Shaping an antibody against an antibiotic biosynthesis monooxygenase

Let's begin with the surface our binder covers. It is a largely helical face of an antibiotic biosynthesis monooxygenase from a Chloroflexota bacterium, bordered by loops and a short stretch of strand. Charged side chains lie there among alanines, prolines and aromatic rings.

Here is the target: MYVLVVDVYAKPGQADALLRASLDDARGSTQNEPGCLRFDVYQDQADPQHLTYVEVYNDEAALQAHTKMPHFAAWRAATKELFAQPPKIVRAHNVFPADGDWKR

The binder is an antibody Fv, and it starts out like this: VH: EVKLDETGGGLVQPGRPMKLSCVASGFTFSDSDMNWVRQSPEKGLEWVAQIDSKMFNYETYYSDSVKGRFTISRDDSKSSVYLQMNNLRAEDMGIYYCTSENDDGIYWGQGTLVTVSA VL: DVVMTQTPLSLPVSLGDQASISCRSSQSLNYTYGDIYLHWYLQKPGQSPKLLIYKVSKRASGVPDRFSGSGSGTDFTLKISRVEAEDLGVYFCSQNLLIPYTFGGGTKLEIK

Predicted starting complex, target first:
Amino acid sequence: MYVLVVDVYAKPGQADALLRASLDDARGSTQNEPGCLRFDVYQDQADPQHLTYVEVYNDEAALQAHTKMPHFAAWRAATKELFAQPPKIVRAHNVFPADGDWKR
Amino acid sequence: EVKLDETGGGLVQPGRPMKLSCVASGFTFSDSDMNWVRQSPEKGLEWVAQIDSKMFNYETYYSDSVKGRFTISRDDSKSSVYLQMNNLRAEDMGIYYCTSENDDGIYWGQGTLVTVSA
Amino acid sequence: DVVMTQTPLSLPVSLGDQASISCRSSQSLNYTYGDIYLHWYLQKPGQSPKLLIYKVSKRASGVPDRFSGSGSGTDFTLKISRVEAEDLGVYFCSQNLLIPYTFGGGTKLEIK
Repeated sequence: MYVLVVDVYAKPGQADALLRASLDDARGSTQNEPGCLRFDVYQDQADPQHLTYVEVYNDEAALQAHTKMPHFAAWRAATKELFAQPPKIVRAHNVFPADGDWKR
Repeated sequence: EVKLDETGGGLVQPGRPMKLSCVASGFTFSDSDMNWVRQSPEKGLEWVAQIDSKMFNYETYYSDSVKGRFTISRDDSKSSVYLQMNNLRAEDMGIYYCTSENDDGIYWGQGTLVTVSA
Repeated sequence: DVVMTQTPLSLPVSLGDQASISCRSSQSLNYTYGDIYLHWYLQKPGQSPKLLIYKVSKRASGVPDRFSGSGSGTDFTLKISRVEAEDLGVYFCSQNLLIPYTFGGGTKLEIK
């Protein structure tokens, strides 16, 4: 599977706006993309301006399909002025659990 | 005054590579998404590729017609965007424009002609 | 892909006429908070396209107020209240939200 771990950081006063945009993207991804197996949004308990996404796709082609979706385009537009710094993106594959044991 | 200046076009044989360059001035280049758009009589205006601003980690996107053959890149220290075109085909010929998009508009260069002919 | 359909393909006018150009998208462009990434350009002979209207209705710098844009959803219109000789050329629309970004086929505004 193709995995993204993404850290996003809101400007001061923009945490709620970033969270709303993140939730719309997560809902759109899990509801409308057969190739999106997970899209979790976590808010840092020590810093509400910091969110972490854990995104799981069938493969790289499924991730590329995600970038063509309306909810992704909406997330890009909504977050354009919200970031304090560029998102940090880790691209990974699952080691544990393996594909056969992985559950949504 | 915003300026975008494309170079690198010319005549190329099918299957051969070509690299386009675009030098920008008059705006904060690192804040802008940069694109290549081509124009031909048969297909009109056709978006080719985008590279995001620094704030969006310089992510790249390609039209399906060029994916795997073309590579967009940028060098913010030179205010430049590039298009490496490999395995050129007849359907790739046209005028290639460098464009930039920000909150207050979209700017176009003058274009550079790419001719693909044996 | 979002298909952008312009009508008419050719629009013959006399100077001083009103002109109206339609752009229709194959799906709604109402995906973002407040902004719709629908843009209009004018390409004069031998020149690159130049931005005329962005985000449906906002005039680019230096564009006269005889140009106006409107619309939402799938239907968008560019209007010129009084055509002048400098307005002649090919007009086209684009949507710059959903990848691939797509363009209309163009409308040639010409003297008749």

Every structure and binding effect I describe is a computed estimate that only experiments could confirm. Residues are numbered sequentially along each chain, not by an antibody scheme. Binder residues are labelled heavy-chain or light-chain, and the others belong to the target. At each step, we make one or more swaps in the best design so far and compare the result with it.

1. The heavy-chain D33G/light-chain L97Q variant is predicted to be a far weaker binder than our starting design. Before the swaps, heavy-chain D33 in CDR-H1 forms a salt bridge with the target's R76, and light-chain L97 in CDR-L3 rests against A73. Afterwards, the binder cannot be placed reliably, so we have no new contacts to read. Glycine removes a charge, and glutamine puts a polar group beside a methyl group. Either could hurt, and we cannot separate them. We keep the start.

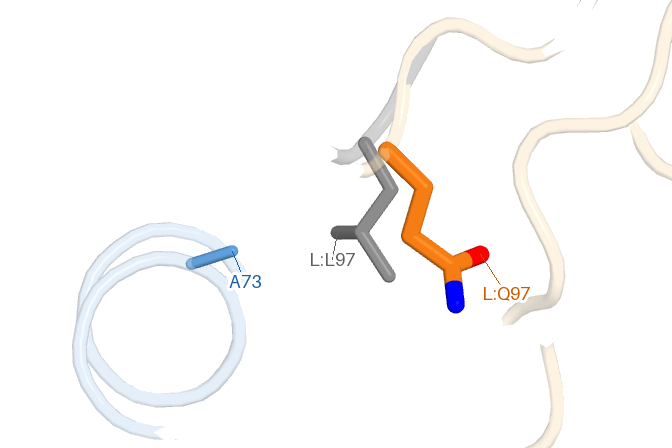
Light-chain L97Q near the target's A73, with the variant laid onto the earlier pose; in the close-ups, the old side chain is gray, the new one orange and the target's residues blue. Here and below, any dashes link polar atoms that lie close in one sampled model; only those that persist from model to model count as bonds in the text.

2. Next to the best design so far, the heavy-chain F56L/light-chain Y31V variant is predicted to bind about equally well. In CDR-H2, heavy-chain F56 lies against W75, R76, K80 and F83, while leucine keeps only K80 and F83. In CDR-L1, light-chain Y31 touches P70, and valine finds no lasting partner. Around them, heavy-chain D33 moves from R76 to K80, heavy-chain Y61 moves from T67 to R76, and light-chain Y101 gains a hydrogen bond to R76, while light-chain Y33 loses its bond to D24. Perhaps the gains and losses cancel. We take neither swap.

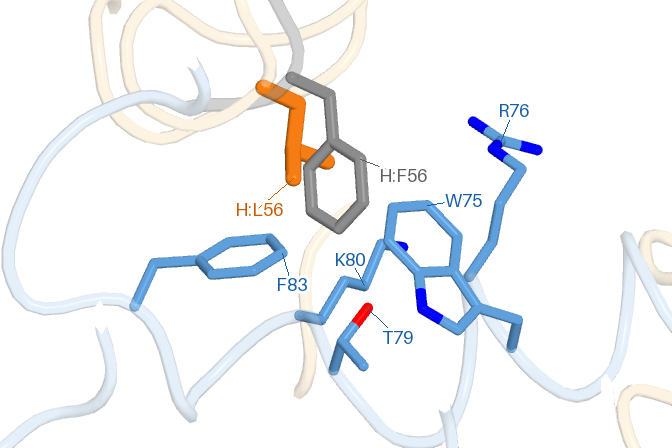
Heavy-chain F56L, with the target's W75, R76, T79, K80 and F83.

3. If you make light-chain I99L, predicted binding goes down. This CDR-L3 isoleucine only grazes K68, and leucine holds no steady contact. The clearer losses are elsewhere: heavy-chain Y61 leaves T67, and heavy-chain D64 loses its salt bridge with K68. Moving a branch in the side chain may disturb how those framework residues meet the target, though that is an inference. Isoleucine stays.

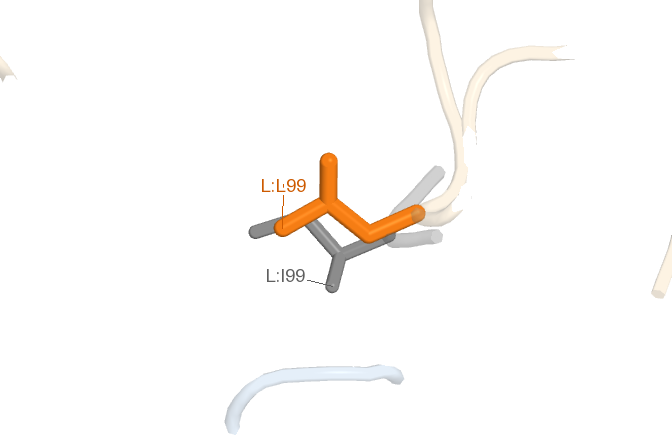
Light-chain I99L, with no target residue near enough to be drawn.

4. Light-chain T32Y, placed in the best design so far, shifts predicted binding unfavorably. The small CDR-L1 threonine sits against A77. Tyrosine reaches D24, H71 and A74 instead, and heavy-chain Y61 again loses T67. Notice that touching more of the target does not guarantee a better result. The ring may be too bulky to let the loop settle beside A77. We keep threonine.

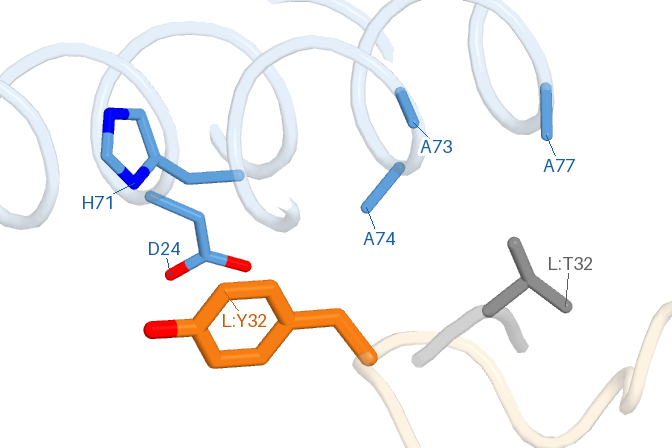
Light-chain T32Y, with the target's D24, H71, A73, A74 and A77.

5. The heavy-chain D52E/F56W variant is expected to be a much weaker binder than the best design so far. Both positions lie in CDR-H2 and meet R76, heavy-chain D52 through a salt bridge and heavy-chain F56 as part of its contact with W75, K80 and F83. With both enlarged, no dependable arrangement of the complex emerges. Crowding is plausible, but this step alone cannot tell us which swap is responsible. We set the pair aside.

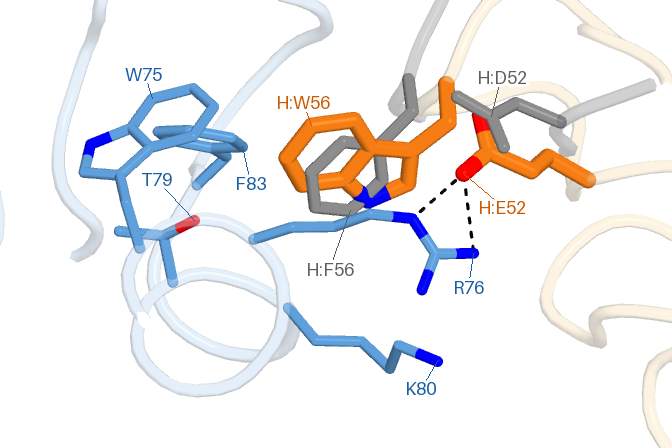
Heavy-chain F56W and D52E, with the target's W75, R76, T79, K80 and F83.

6. Compared with the best design so far, the heavy-chain N57M/light-chain I99E variant binds worse in the prediction. Heavy-chain N57, in CDR-H2, makes a hydrogen bond to the backbone of P87. Methionine gives that up and leans on I89. The light-chain glutamate forms no steady contact, even though the isoleucine it replaces brushes the positive K68. Heavy-chain D33 gains a salt bridge with K80, but heavy-chain E59 loses R91, heavy-chain D64 loses K68 and heavy-chain Y61 loses T67. Those lost polar links may explain the drop, though we cannot divide the blame between the swaps. Neither is kept.

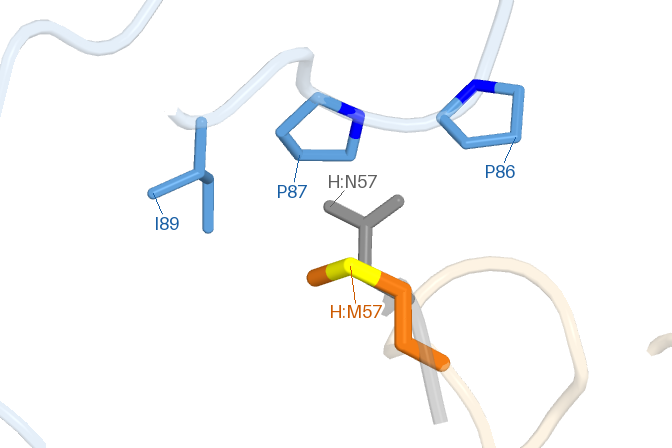
Heavy-chain N57M, with the target's P86, P87 and I89.

7. Make light-chain Y33I, and computed binding falls. This CDR-L1 tyrosine forms a hydrogen bond with D24 and lies against A78. Isoleucine is shorter, has no hydroxyl and keeps neither contact. In this design, then, the tyrosine seems to supply something useful that the rest of the interface does not replace. It stays.

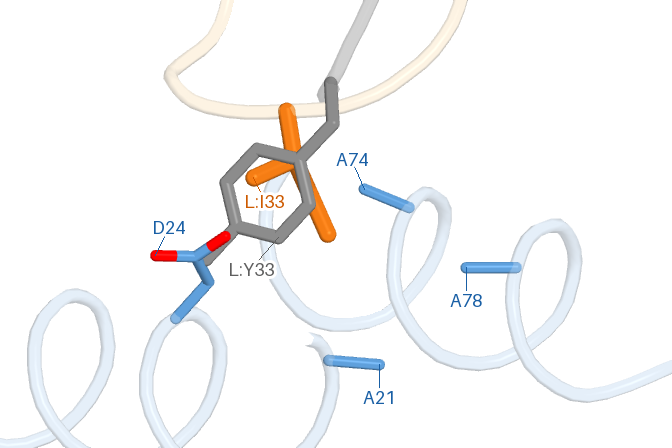
Light-chain Y33I, with the target's A21, D24, A74 and A78, and the old binder laid onto the new pose.

8. Heavy-chain Q50W shifts predicted binding sharply for the worse. The glutamine, at the base of CDR-H2, makes only glancing contact with R76, and with tryptophan the model cannot settle on how the two proteins meet. A light contact does not necessarily mean spare room. My reading is that the large ring takes up space the arginine needs. We keep glutamine.

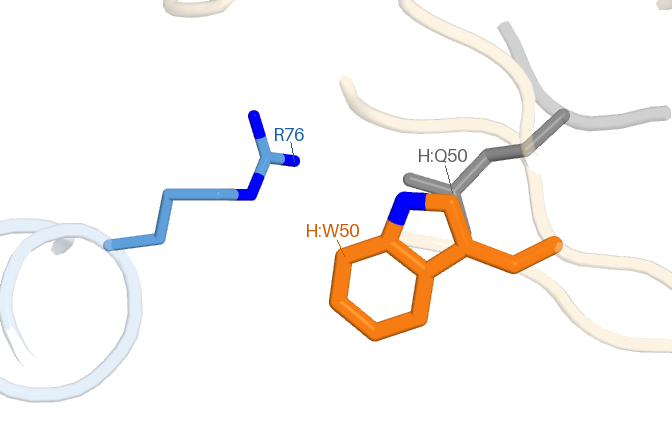
Heavy-chain Q50W beside the target's R76.

9. The heavy-chain M55Q variant is a weaker predicted binder than the best design so far. This CDR-H2 methionine spreads across F83, Q85 and P86 in a target loop. Glutamine trades that for a hydrogen bond to the backbone of K80. The side chains are similar in length, but an amide is costly to pull out of water, and the new bond probably does not repay the lost nonpolar contact. Methionine remains.

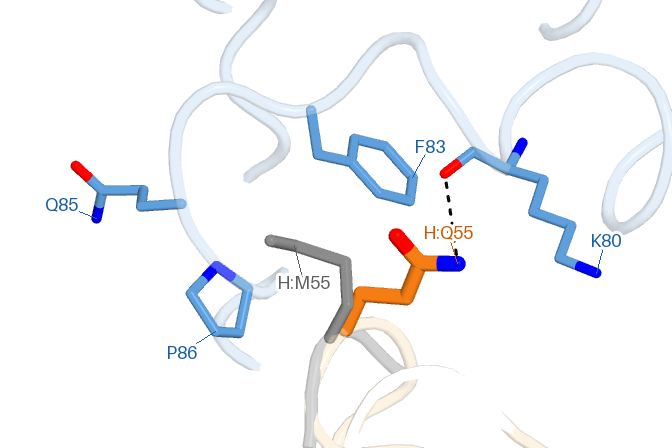
Heavy-chain M55Q, with the target's K80, F83, Q85 and P86.

10. Next to the best design so far, the heavy-chain D33Y variant is modelled to bind far worse. The salt bridge with R76 disappears, and tyrosine merely skims R76 and K80. Heavy-chain Q50 gains a hydrogen bond to R76 and heavy-chain Y61 comes against it, while light-chain Y33 loses its bond to D24. Taken with step 1, this suggests that a negative charge belongs here, facing those positive side chains. We keep aspartate.

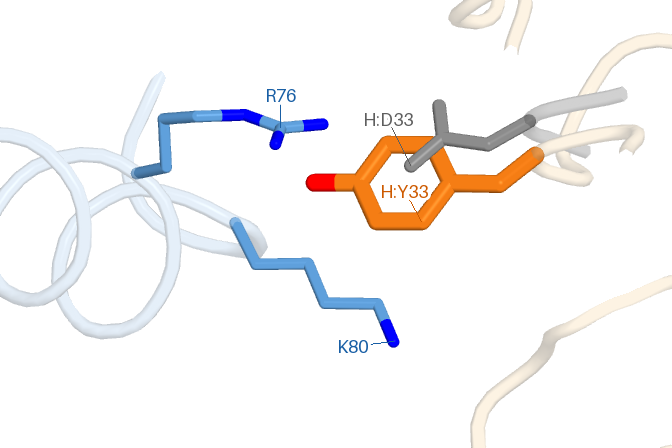
Heavy-chain D33Y, with the target's R76 and K80.

11. If you make light-chain T32L, expected binding goes down. Leucine gives up the threonine's contact with A77 and meets D24, while neighboring light-chain Y31 picks up H71 and A74. As with tyrosine in step 4, a larger, more hydrophobic side chain leaves the alanine and ends up beside a carboxylate, which is probably a poor exchange. Threonine stays again.

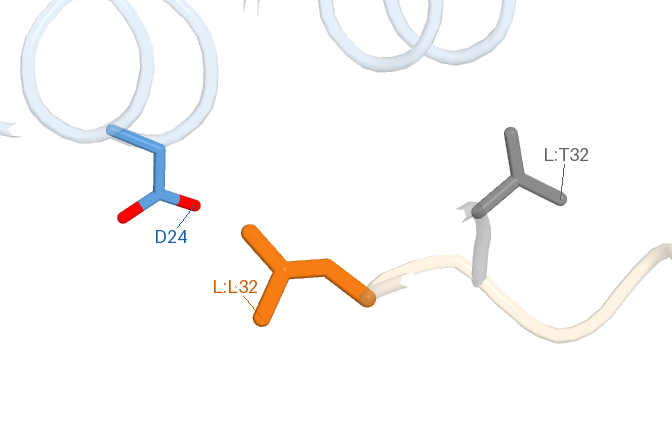
Light-chain T32L beside the target's D24, with the old binder laid onto the new pose.

12. Heavy-chain D52E/D103E, placed in the best design so far, shifts predicted binding favorably. Heavy-chain D52 pairs with R76 alone, whereas the longer glutamate reaches both R76 and K80. In CDR-H3, heavy-chain E103 loses the aspartate's salt bridge with K80 and remains near the like-charged E81. Elsewhere in the heavy chain, D33 switches from R76 to K80, Q50 forms a hydrogen bond with R76, Y61 gains the target's F72, and F56 lets go of R76. The reorganized charge network may be the benefit, but neither swap is tested alone. We do learn that the glutamate from step 5 is tolerated in different company. We carry both swaps forward.

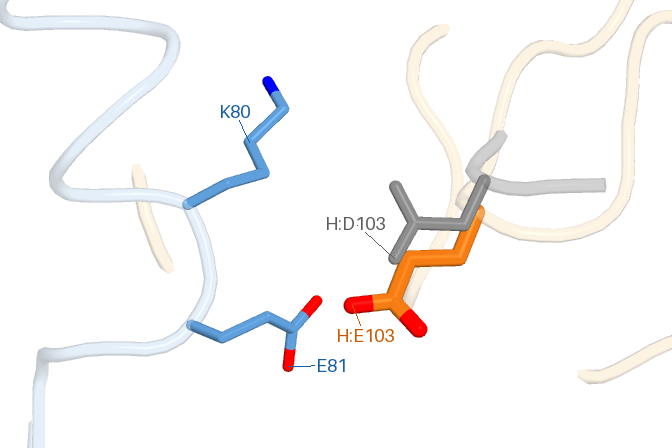
Heavy-chain D103E, with the target's K80 and E81.

13. The light-chain L97F variant is predicted to be a stronger binder than the best design so far. Leucine touches A73, and phenylalanine covers both A73 and A74. Alanines leave a low, nonpolar patch on a helix, and a flat ring seems well suited to covering it. That would also fit step 1, where a polar residue here is part of an unfavorable pair. Phenylalanine joins the design.

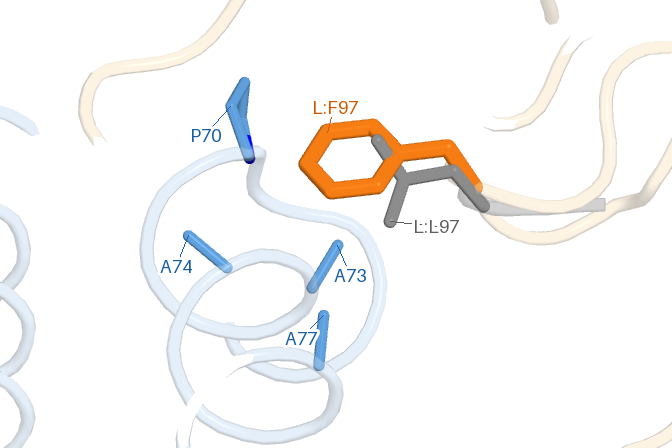
Light-chain L97F, with the target's P70, A73, A74 and A77.

14. Against the best design so far, the heavy-chain F56W variant is computed to bind worse. By now the phenylalanine rests on K80 and F83. Tryptophan keeps those and adds W75, R76 and T79, so the contacts alone do not explain the decline. Its bulk may intrude on the charge network around R76, which would agree with step 5. We leave it out.

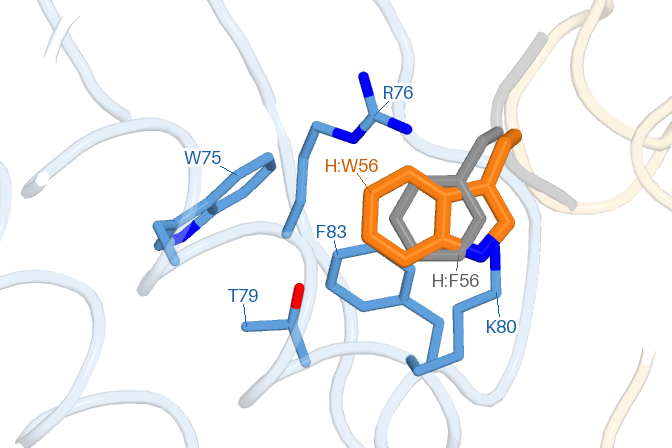
Heavy-chain F56W, with the target's W75, R76, T79, K80 and F83.

15. If you make heavy-chain F56M, predicted binding goes up. Methionine meets the same K80 and F83 as phenylalanine, so the visible differences lie elsewhere. Heavy-chain M55 gains A84, and two links seen earlier return: the salt bridge from heavy-chain E52 to K80 and the hydrogen bond from heavy-chain K67 to Q64. A slim, flexible side chain may let its neighbors settle better than a rigid ring does. We carry methionine forward.

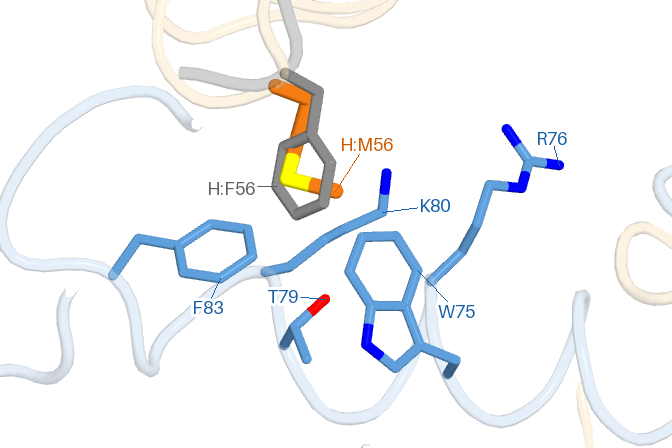
Heavy-chain F56M, with the target's W75, R76, T79, K80 and F83.

16. Light-chain Y33R/I99T leaves predicted binding about where it was. In this design, light-chain Y33 only brushes R20 and D24, and arginine finds no stable partner, despite the nearby aspartate. Light-chain T99 grazes T67, K68 and R76, just as isoleucine does. Heavy-chain E52 loses its salt bridge with K80 and nestles against R76, and light-chain Y37 leaves A77. The tyrosine may matter less than in step 7, now that its hydrogen bond has faded, although the paired swaps could mask each other. We adopt neither.

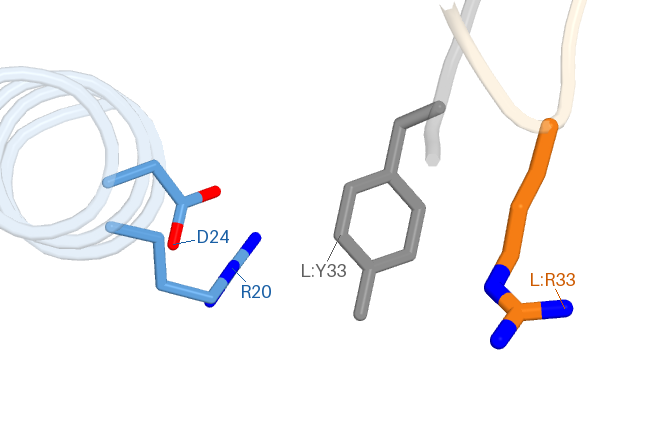
Light-chain Y33R, with the target's R20 and D24.

That leaves the design from step 15 as the best overall. It carries heavy-chain D52E/F56M/D103E and light-chain L97F, its modelled interface is confident, and it is predicted to bind far better than the start.

Here is its sequence: VH: EVKLDETGGGLVQPGRPMKLSCVASGFTFSDSDMNWVRQSPEKGLEWVAQIESKMMNYETYYSDSVKGRFTISRDDSKSSVYLQMNNLRAEDMGIYYCTSENEDGIYWGQGTLVTVSA VL: DVVMTQTPLSLPVSLGDQASISCRSSQSLNYTYGDIYLHWYLQKPGQSPKLLIYKVSKRASGVPDRFSGSGSGTDFTLKISRVEAEDLGVYFCSQNFLIPYTFGGGTKLEIK

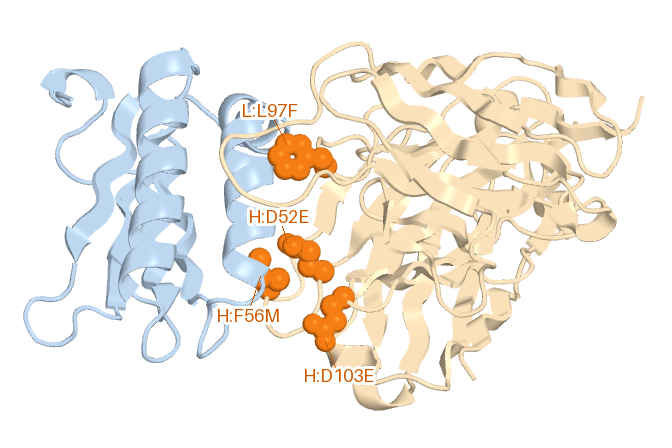
The whole final complex, with the target in pale blue, the binder in pale orange and the side chains that differ from the start as orange spheres.

So what does this target want? The predictions favor acidic side chains facing R76 and K80, with aspartate at heavy-chain 33, glutamate at heavy-chain 52 and heavy-chain Q50 as a polar neighbor. Heavy-chain E103 comes along with E52, but its own value is unresolved. Beside that network, they favor flexible, nonpolar methionines at heavy-chain 55 and 56, covering K80 and the loop from F83 to P86.

On the helix, they favor an aromatic ring at light-chain 97 over A73 and A74, and a small residue at light-chain 32. Light-chain Y31, L98 and Y37 complete the cover from P70 to A77. At the rim, the favored design preserves the heavy-chain links from N57 to the P87 backbone, E59 to R91, D64 to K68 and K67 to Q64, with heavy-chain Y61 against T67, F72 and R76.

The predictions argue against removing the charge at heavy-chain 33, placing tryptophan at heavy-chain 50 or 56, putting a polar amide at heavy-chain 55, or enlarging light-chain 32. They also advise care at light-chain 33 and 99, where isoleucine and leucine, respectively, set the early design back. Above all, they favor side chains that fit their patch and leave the neighboring charge pairs intact, over those that simply touch more of the target.